The target is an acylphosphatase from Mariprofundus, a small enzyme of the family that hydrolyzes acyl phosphates. The site is a face made of two helices and the edge of a neighboring strand, and the binder is a nanobody.

Here is the target sequence: MSCLLLRIRGRVQGVGFRYYTQAQARMLGITGWVRNMPDGSVETCICGDAEQLASMQAWLAHGPATAHVDHVEVCPAPAQTPSPDFTIT

And here is the starting nanobody: QVQLQESGGGLVQAGSSLRLACAATGSTSSIEAMGWYRQAPGKQRGMVAIISRGGLKIYADSVKGRFTISRDNAKNTVYLQMNSLKPEDTATYYCHAHARLPDSGLGLSLGYWGQGTQVTVSS

Co-folded model of the target and the binder:
Amino acid sequence: MSCLLLRIRGRVQGVGFRYYTQAQARMLGITGWVRNMPDGSVETCICGDAEQLASMQAWLAHGPATAHVDHVEVCPAPAQTPSPDFTIT
Amino acid sequence: QVQLQESGGGLVQAGSSLRLACAATGSTSSIEAMGWYRQAPGKQRGMVAIISRGGLKIYADSVKGRFTISRDNAKNTVYLQMNSLKPEDTATYYCHAHARLPDSGLGLSLGYWGQGTQVTVSS
Repeated sequence: MSCLLLRIRGRVQGVGFRYYTQAQARMLGITGWVRNMPDGSVETCICGDAEQLASMQAWLAHGPATAHVDHVEVCPAPAQTPSPDFTIT
Repeated sequence: QVQLQESGGGLVQAGSSLRLACAATGSTSSIEAMGWYRQAPGKQRGMVAIISRGGLKIYADSVKGRFTISRDNAKNTVYLQMNSLKPEDTATYYCHAHARLPDSGLGLSLGYWGQGTQVTVSS
């Protein structure tokens, strides 16, 4: 079990990105959160085992059909906070 | 539904290059992204590079400028060109594909792994 912090840039706000991210995370058993950032990017913390994280990272490289992902940055993982779910914040 | 076969690993000296290949078979039209992950002994498997169907490439910071991911759609094969190899690149390298689930209104998908290929870089 580990966590990754990702910053996702492109046409990713106002296109349902956070809601589709939550759906994908829940299907994969990923816990964490996703939020819009003031600069137009989306930030997400994803926590899971290696298989769950690999699948989620691959999905985040393209997002839903309504979005266009231009760049994904992997950031230092934050201190983990126990959570049984994946939330939009 | 998707099978992955890695090749191209080996033992090389620091500063050398290797090229990994990952051939996909089965339900390959459903693949939305492919990538390479690596795991050294005692460490968690971590992302090295991902390429999406749309051509977006993502690299780990530790390999940027040295590794290049590419895709040959006619062969359903993804390559990892590894230049300027360092001893810290020593790991088992795994191919990963994530594929769309049929009839998902949410665009949900699942991942598939290859068996891995060993890369060992001696100093």

We number residues sequentially along each chain, with no antibody numbering scheme. All the structures are models, so every effect on binding is a prediction and not a measurement.

At the start, the nanobody's CDR3 loop reaches the target helix bearing A23, Q24 and M27. The other helix, with A54, A58, W59 and H62, meets all three CDRs and part of the framework, while CDR2 extends to the strand at V69 to V72. Each step makes one replacement in the template, meaning the best design so far.

We begin with G111L, in CDR3, where the glycine only grazes the target's S55. The predicted effect on affinity is detrimental. The model no longer settles on a reliable binding arrangement, so we have no new contacts to read. Perhaps leucine lacks room so near the helix, or the loop needs glycine's flexibility. We keep the glycine.

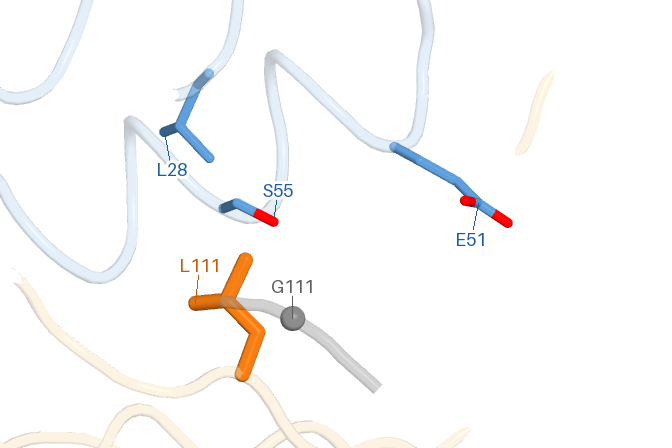
G111L near the target's L28, E51 and S55, with the old side chain in gray, the new one in orange and target residues in blue. In every panel, a dashed line is a polar contact in that particular model; some don't hold up in repeat predictions, and the text doesn't count them.

Next is I58M, in CDR2, where the isoleucine rests against the target's A61 and V72. With I58M, predicted binding comes out about equal to the template's. Methionine touches the same residues, which suggests that this nonpolar patch accepts either a branched or a flexible hydrophobic side chain. The template stands.

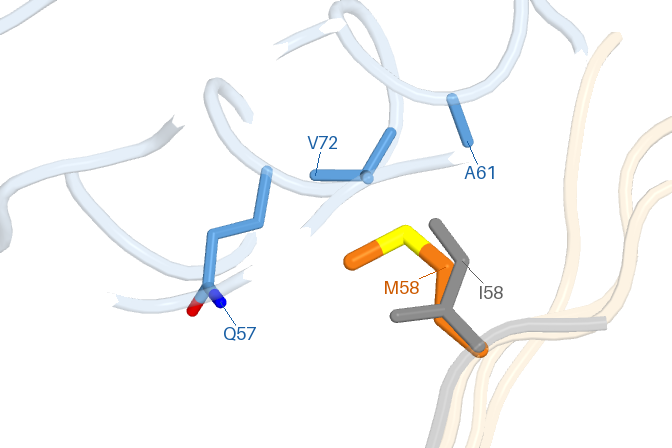
I58M beside the target's Q57, A61 and V72.

G107N takes us back to CDR3, to a glycine whose backbone hydrogen-bonds to the target's W59. In the G107N variant, modeled recognition of the target is intact. The bond survives, as a backbone bond can when the side chain changes, and asparagine adds a contact with the target's P64. That brings no evident gain, so glycine stays.

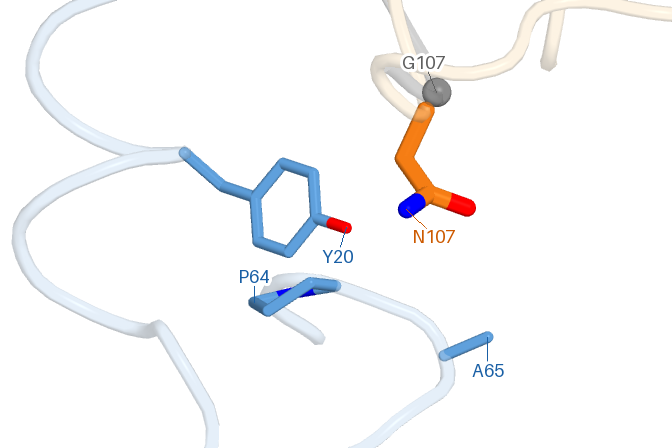
G107N with the target's Y20, P64 and A65.

Its neighbor is the subject of L106D. This leucine lies against the target's A23. L106D is predicted to make binding no different. Aspartate leans on the target's Y20 instead, and since a charged group can stand in for leucine, the hydrophobic contact probably contributes little. We leave the template alone.

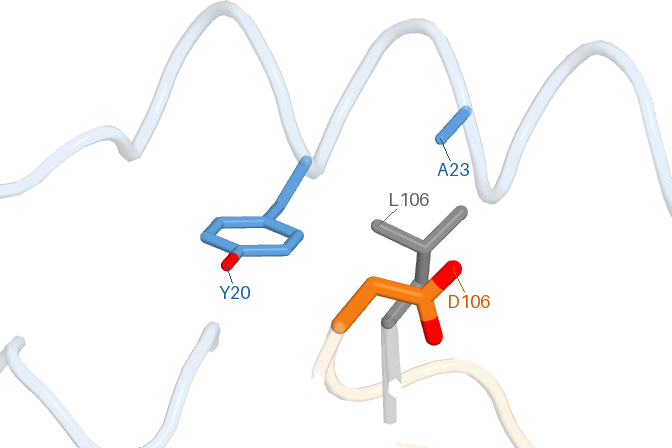
L106D with the target's Y20 and A23.

Now A33V, in CDR1, where the alanine sits against the target's A58. Next to the template, the A33V variant is expected to bind equally well. Valine keeps that contact, and the binder's R100 gains a hydrogen bond to the target's H62. Meanwhile the binder's E32, I50 and L108 lose touch with H62, Q57 and A23, respectively. Gains and losses may cancel, and we retain alanine.

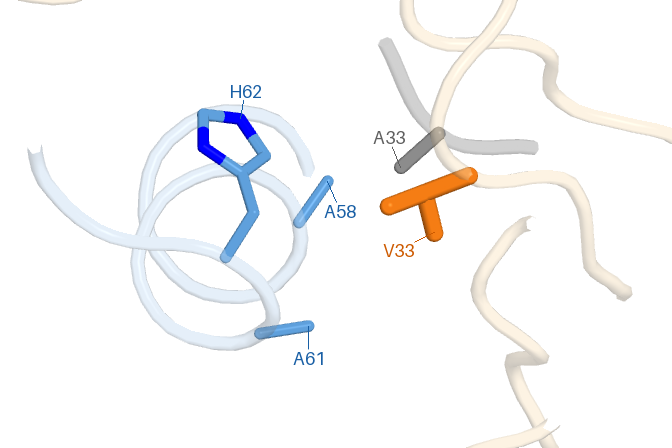
A33V facing the target's A58, A61 and H62.

H96Q changes a CDR3 histidine that only brushes the target's A54, S55 and A58. No effect on affinity is expected. Glutamine hydrogen-bonds to S55, and the binder's H98 bonds to that serine's backbone while leaving the target's H62. New hydrogen bonds need not pay, since polar groups give up water to form them. The replacement is not adopted.

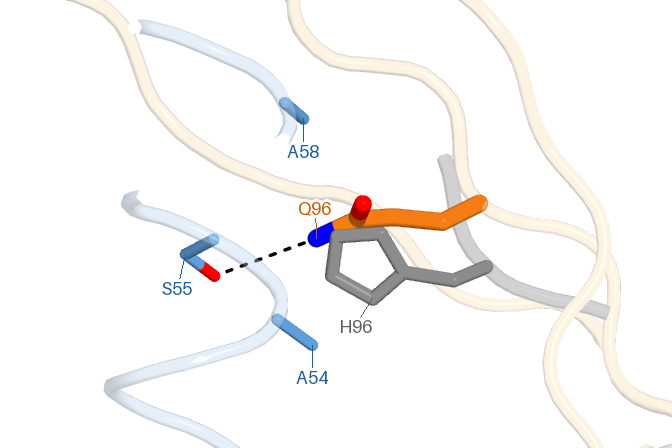
H96Q near the target's A54, S55 and A58.

H98W concerns another CDR3 histidine, nestled among the target's A58, W59 and H62. With H98W, predicted binding comes out far weaker than for the template. The model finds no convincing way to dock this variant. The likely explanation is that a space suited to one small ring cannot hold tryptophan's fused pair, and so we keep histidine.

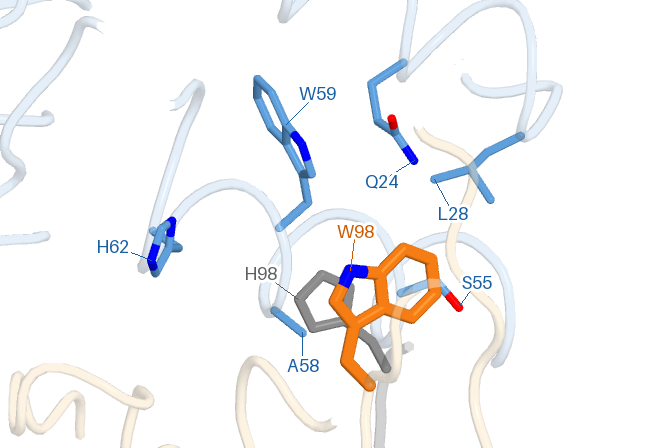
H98W among the target's Q24, L28, S55, A58, W59 and H62.

Further along CDR3 comes S109G. The serine hydrogen-bonds to the target's Q24 through its backbone. In the S109G variant, modeled recognition of the target is better. Glycine preserves the bond, and the binder's H96 now presses against the target's S55 and hydrogen-bonds to it. Removing a side chain that the bond never needed may let the loop settle more comfortably. This design becomes the template.

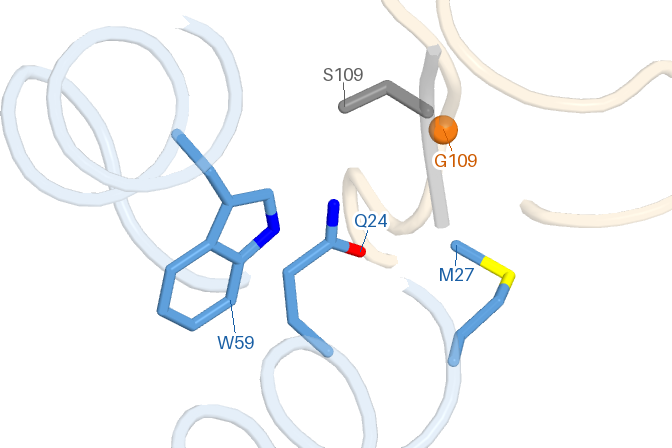
S109G with the target's Q24, M27 and W59.

We turn to L106F. In the present template, this CDR3 leucine lies against the target's Y20. L106F makes computed binding no different. Phenylalanine also meets Y20, while the bond from the binder's H96 to the target's S55 disappears. Pairing aromatic rings seems to offer no net advantage here, and the template is unchanged.

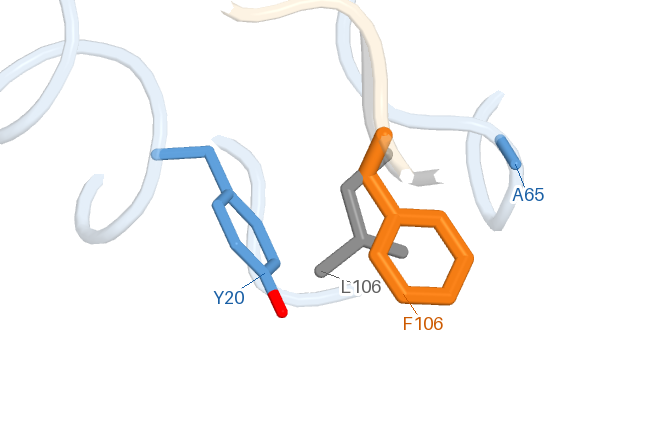
L106F with the target's Y20 and A65.

G105M alters the preceding glycine, which has only a glancing contact with the target's A65. Next to the template, the G105M variant is predicted to bind equally well. Methionine merely skims the target's Y20, so its long, flexible side chain apparently finds nothing to settle into. We do not carry it forward.

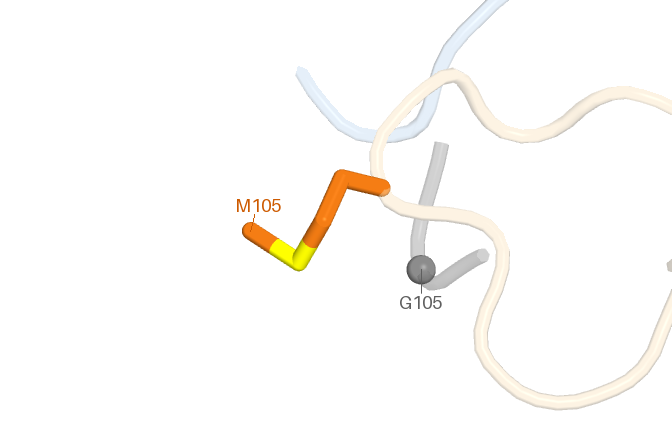
G105M, with the old binder overlaid on the new pose and no target residue close enough to be drawn.

Then comes L106G, removing the leucine side chain that rests on the target's Y20. The predicted effect on affinity is beneficial. Glycine forms a backbone-to-backbone hydrogen bond with the target's A65, although the binder's H96 loses its hold on S55. Leucine, aspartate and phenylalanine have behaved much alike here, so glycine's advantage plausibly lies in the backbone shapes it permits. We take this as the template.

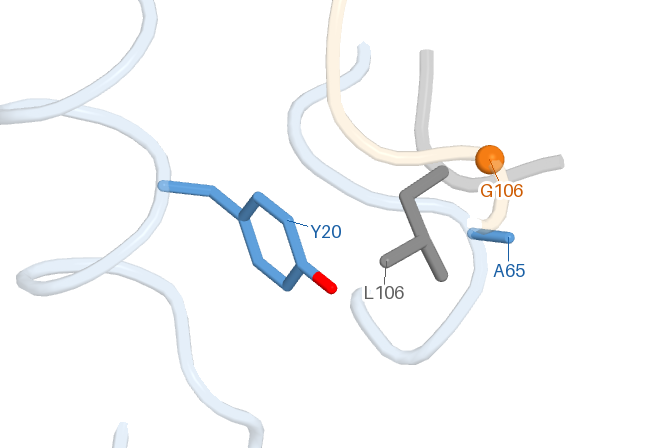
L106G with the target's Y20 and A65.

G106R replaces that same glycine, now bonded to the backbone of the target's A65. With G106R, modeled binding comes out weaker than for the template. Arginine lies against the target's Y20, and the backbone bond is gone. This fits the idea that a side chain here draws the loop toward Y20 at the cost of a better backbone arrangement. Glycine remains.

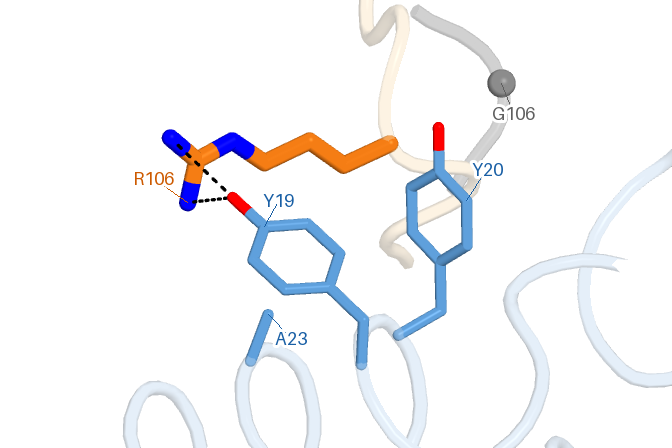
G106R near the target's Y19, Y20 and A23, with the old binder overlaid on the new pose.

Consider R100K, at a CDR3 arginine that contacts the target's A65. In the R100K variant, predicted recognition of the target is poorer. Lysine makes no lasting contact, and the binder's G106 loses its bond to A65. Both residues are positive, so arginine's reach and flat guanidinium group probably matter, perhaps by supporting the loop. We keep arginine.

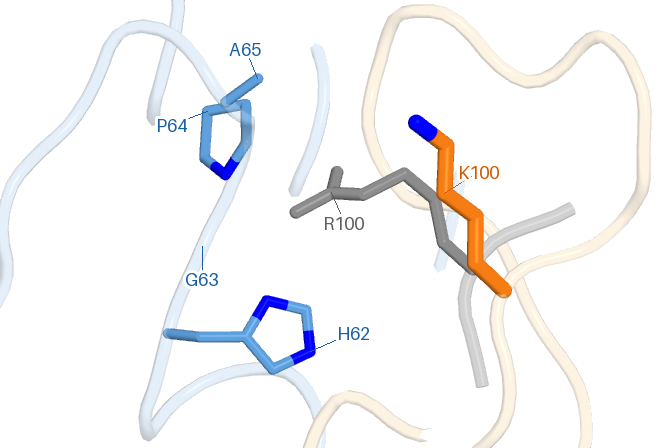
R100K with the target's H62, G63, P64 and A65.

In CDR2 we have I50S, where the isoleucine leans on the target's Q57. I50S is predicted to make binding much weaker. The nanobody moves on the target, and serine hydrogen-bonds to H62. The binder's A33 also reaches H62 as E32 leaves it, and framework Q44 touches the target's L4. Framework Y37 slides to the target's A58, giving up its contact and hydrogen bond with A54. Isoleucine's nonpolar bulk seems to keep the nanobody in register, and we retain it.

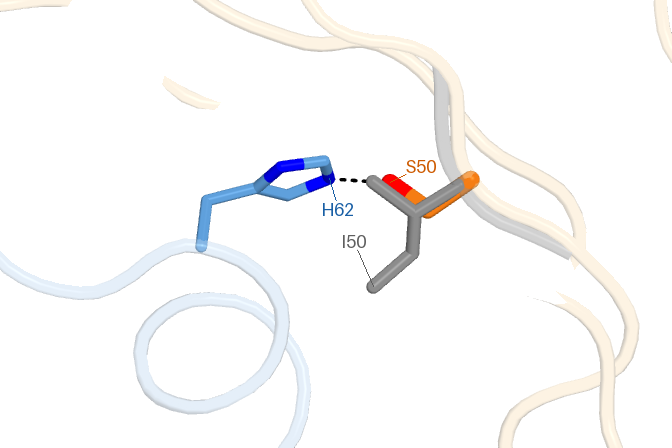
I50S and the target's H62, with the old binder overlaid on the new pose.

E32Q is a CDR1 replacement, at a glutamate lying against the target's H62. Next to the template, the E32Q variant is expected to bind worse. Glutamine keeps that contact and even adds a hydrogen bond to H62, so the contacts do not explain the result. We set it aside.

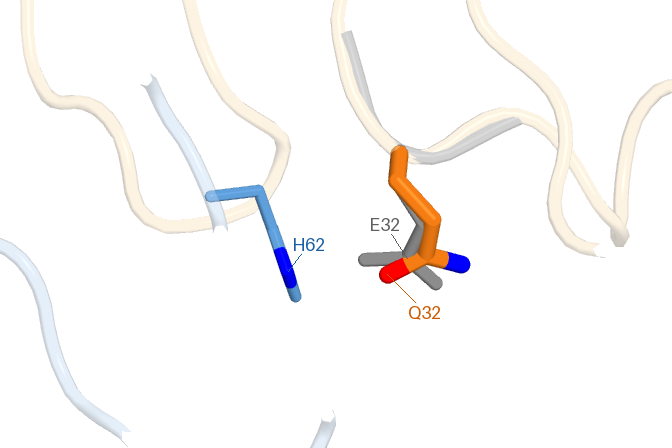
E32Q beside the target's H62.

With L56P we visit a CDR2 leucine that covers the target's V69 and D70. The computed effect on affinity is detrimental. Proline scarcely reaches V69, and over in CDR3, G106 loses its bond to the target's A65. Proline is probably too short to cover the strand edge and may also distort CDR2. Leucine stays.

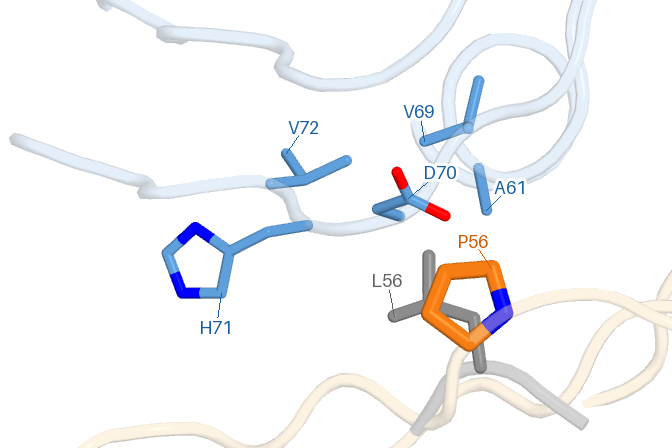
L56P with the target's A61 and V69 to V72.

G105P puts the same amino acid into CDR3, at a glycine now only just in reach of the target's Y20. With G105P, predicted binding comes out stronger than for the template. Proline sits against Y20, and the binder's G106 trades its bond to A65 for a backbone bond to the target's W59. The binder's H96 regains contact with S55, and H98 hydrogen-bonds to H62. Proline rings pair well with aromatic ones and restrict the backbone, which may be why proline helps where flexible methionine does not. This becomes the template.

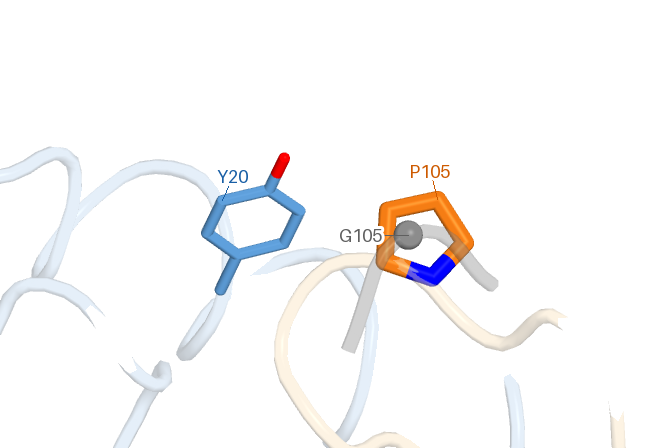
G105P beside the target's Y20.

We return to CDR1 for E32I, where the glutamate still touches the target's H62. In the E32I variant, modeled recognition of the target is better. Isoleucine contacts both H62 and W59. The binder's H98 switches its hydrogen bond from H62 to the backbone of S55, and framework Q44 loses its bond to the target's S2. Since neutral glutamine fares worse than glutamate, the gain probably comes from nonpolar surface against these rings rather than simply from losing a charge. We adopt the replacement.

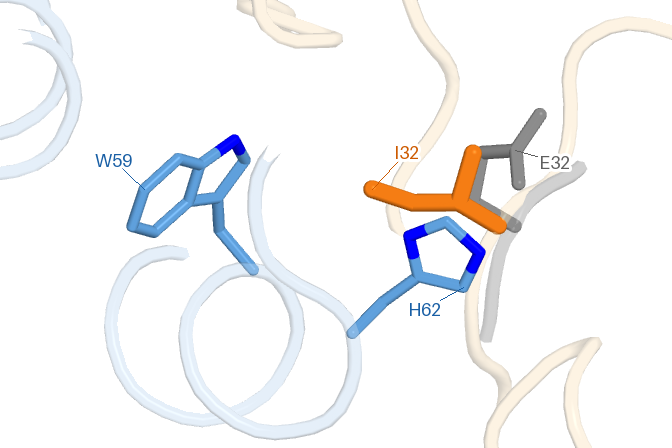
E32I with the target's W59 and H62.

R53K changes a CDR2 arginine that has only slight contact with the target's H62. R53K is predicted to make binding no different. Lysine is just as loosely engaged, suggesting a peripheral position where either positive side chain serves. The template stands.

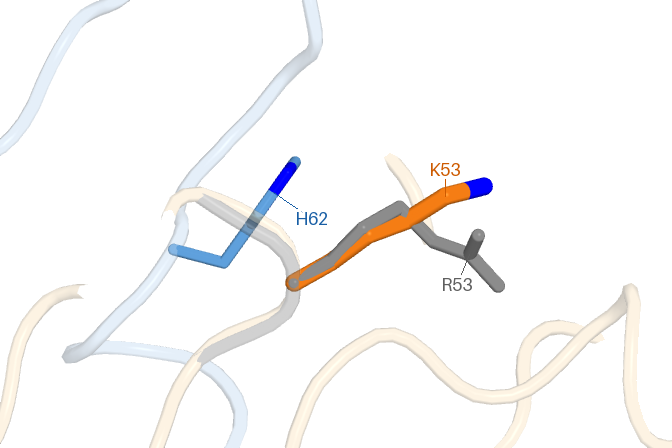
R53K near the target's H62.

The best design overall therefore carries E32I, G105P, L106G and S109G. It is predicted to bind far better than the starting nanobody, and its interface is modeled with confidence.

Here is its sequence: QVQLQESGGGLVQAGSSLRLACAATGSTSSIIAMGWYRQAPGKQRGMVAIISRGGLKIYADSVKGRFTISRDNAKNTVYLQMNSLKPEDTATYYCHAHARLPDSPGGLGLGYWGQGTQVTVSS

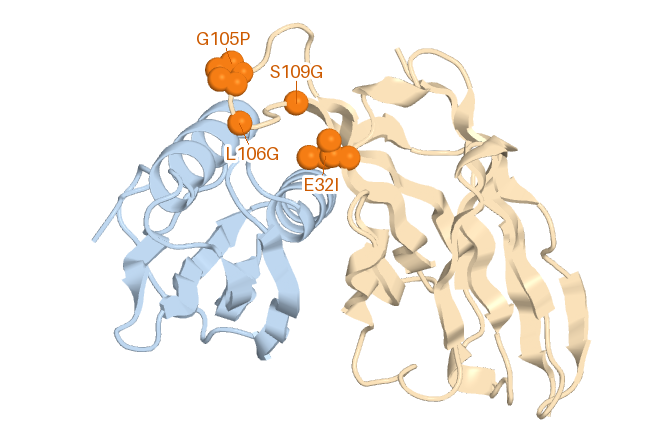
The final complex, with the target in pale blue, the binder in pale orange and side chains that differ from the start as orange spheres.

So what does this target want? The predictions favor nonpolar cover along the helix from A54 to H62 and the adjoining strand. On the binder, that means isoleucine at 32 against W59 and H62, isoleucine at 50 against Q57, leucine at 56 along the strand edge, and isoleucine or methionine at 58 over A61 and V72. The binder's H96 and H98 supply compact polar groups toward S55, while its framework Y37 and W113, never varied here, rest against A54.

In CDR3, the predictions favor letting the backbone make the hydrogen bonds: glycines 106 and 107 to the target's W59, 109 to Q24 and 111 to S55, though 107 also accepts asparagine. Around them, the binder's P105 meets Y20, and its L101 and L108 cover M27.

The models argue against added bulk at binder positions 98 and 111, a side chain at 106, lysine for arginine at 100, serine at 50, proline at 56 and glutamine at 32. An extra side-chain hydrogen bond is no guarantee of progress here. What the predictions favor is well-placed nonpolar contact and a loop whose backbone fits the target.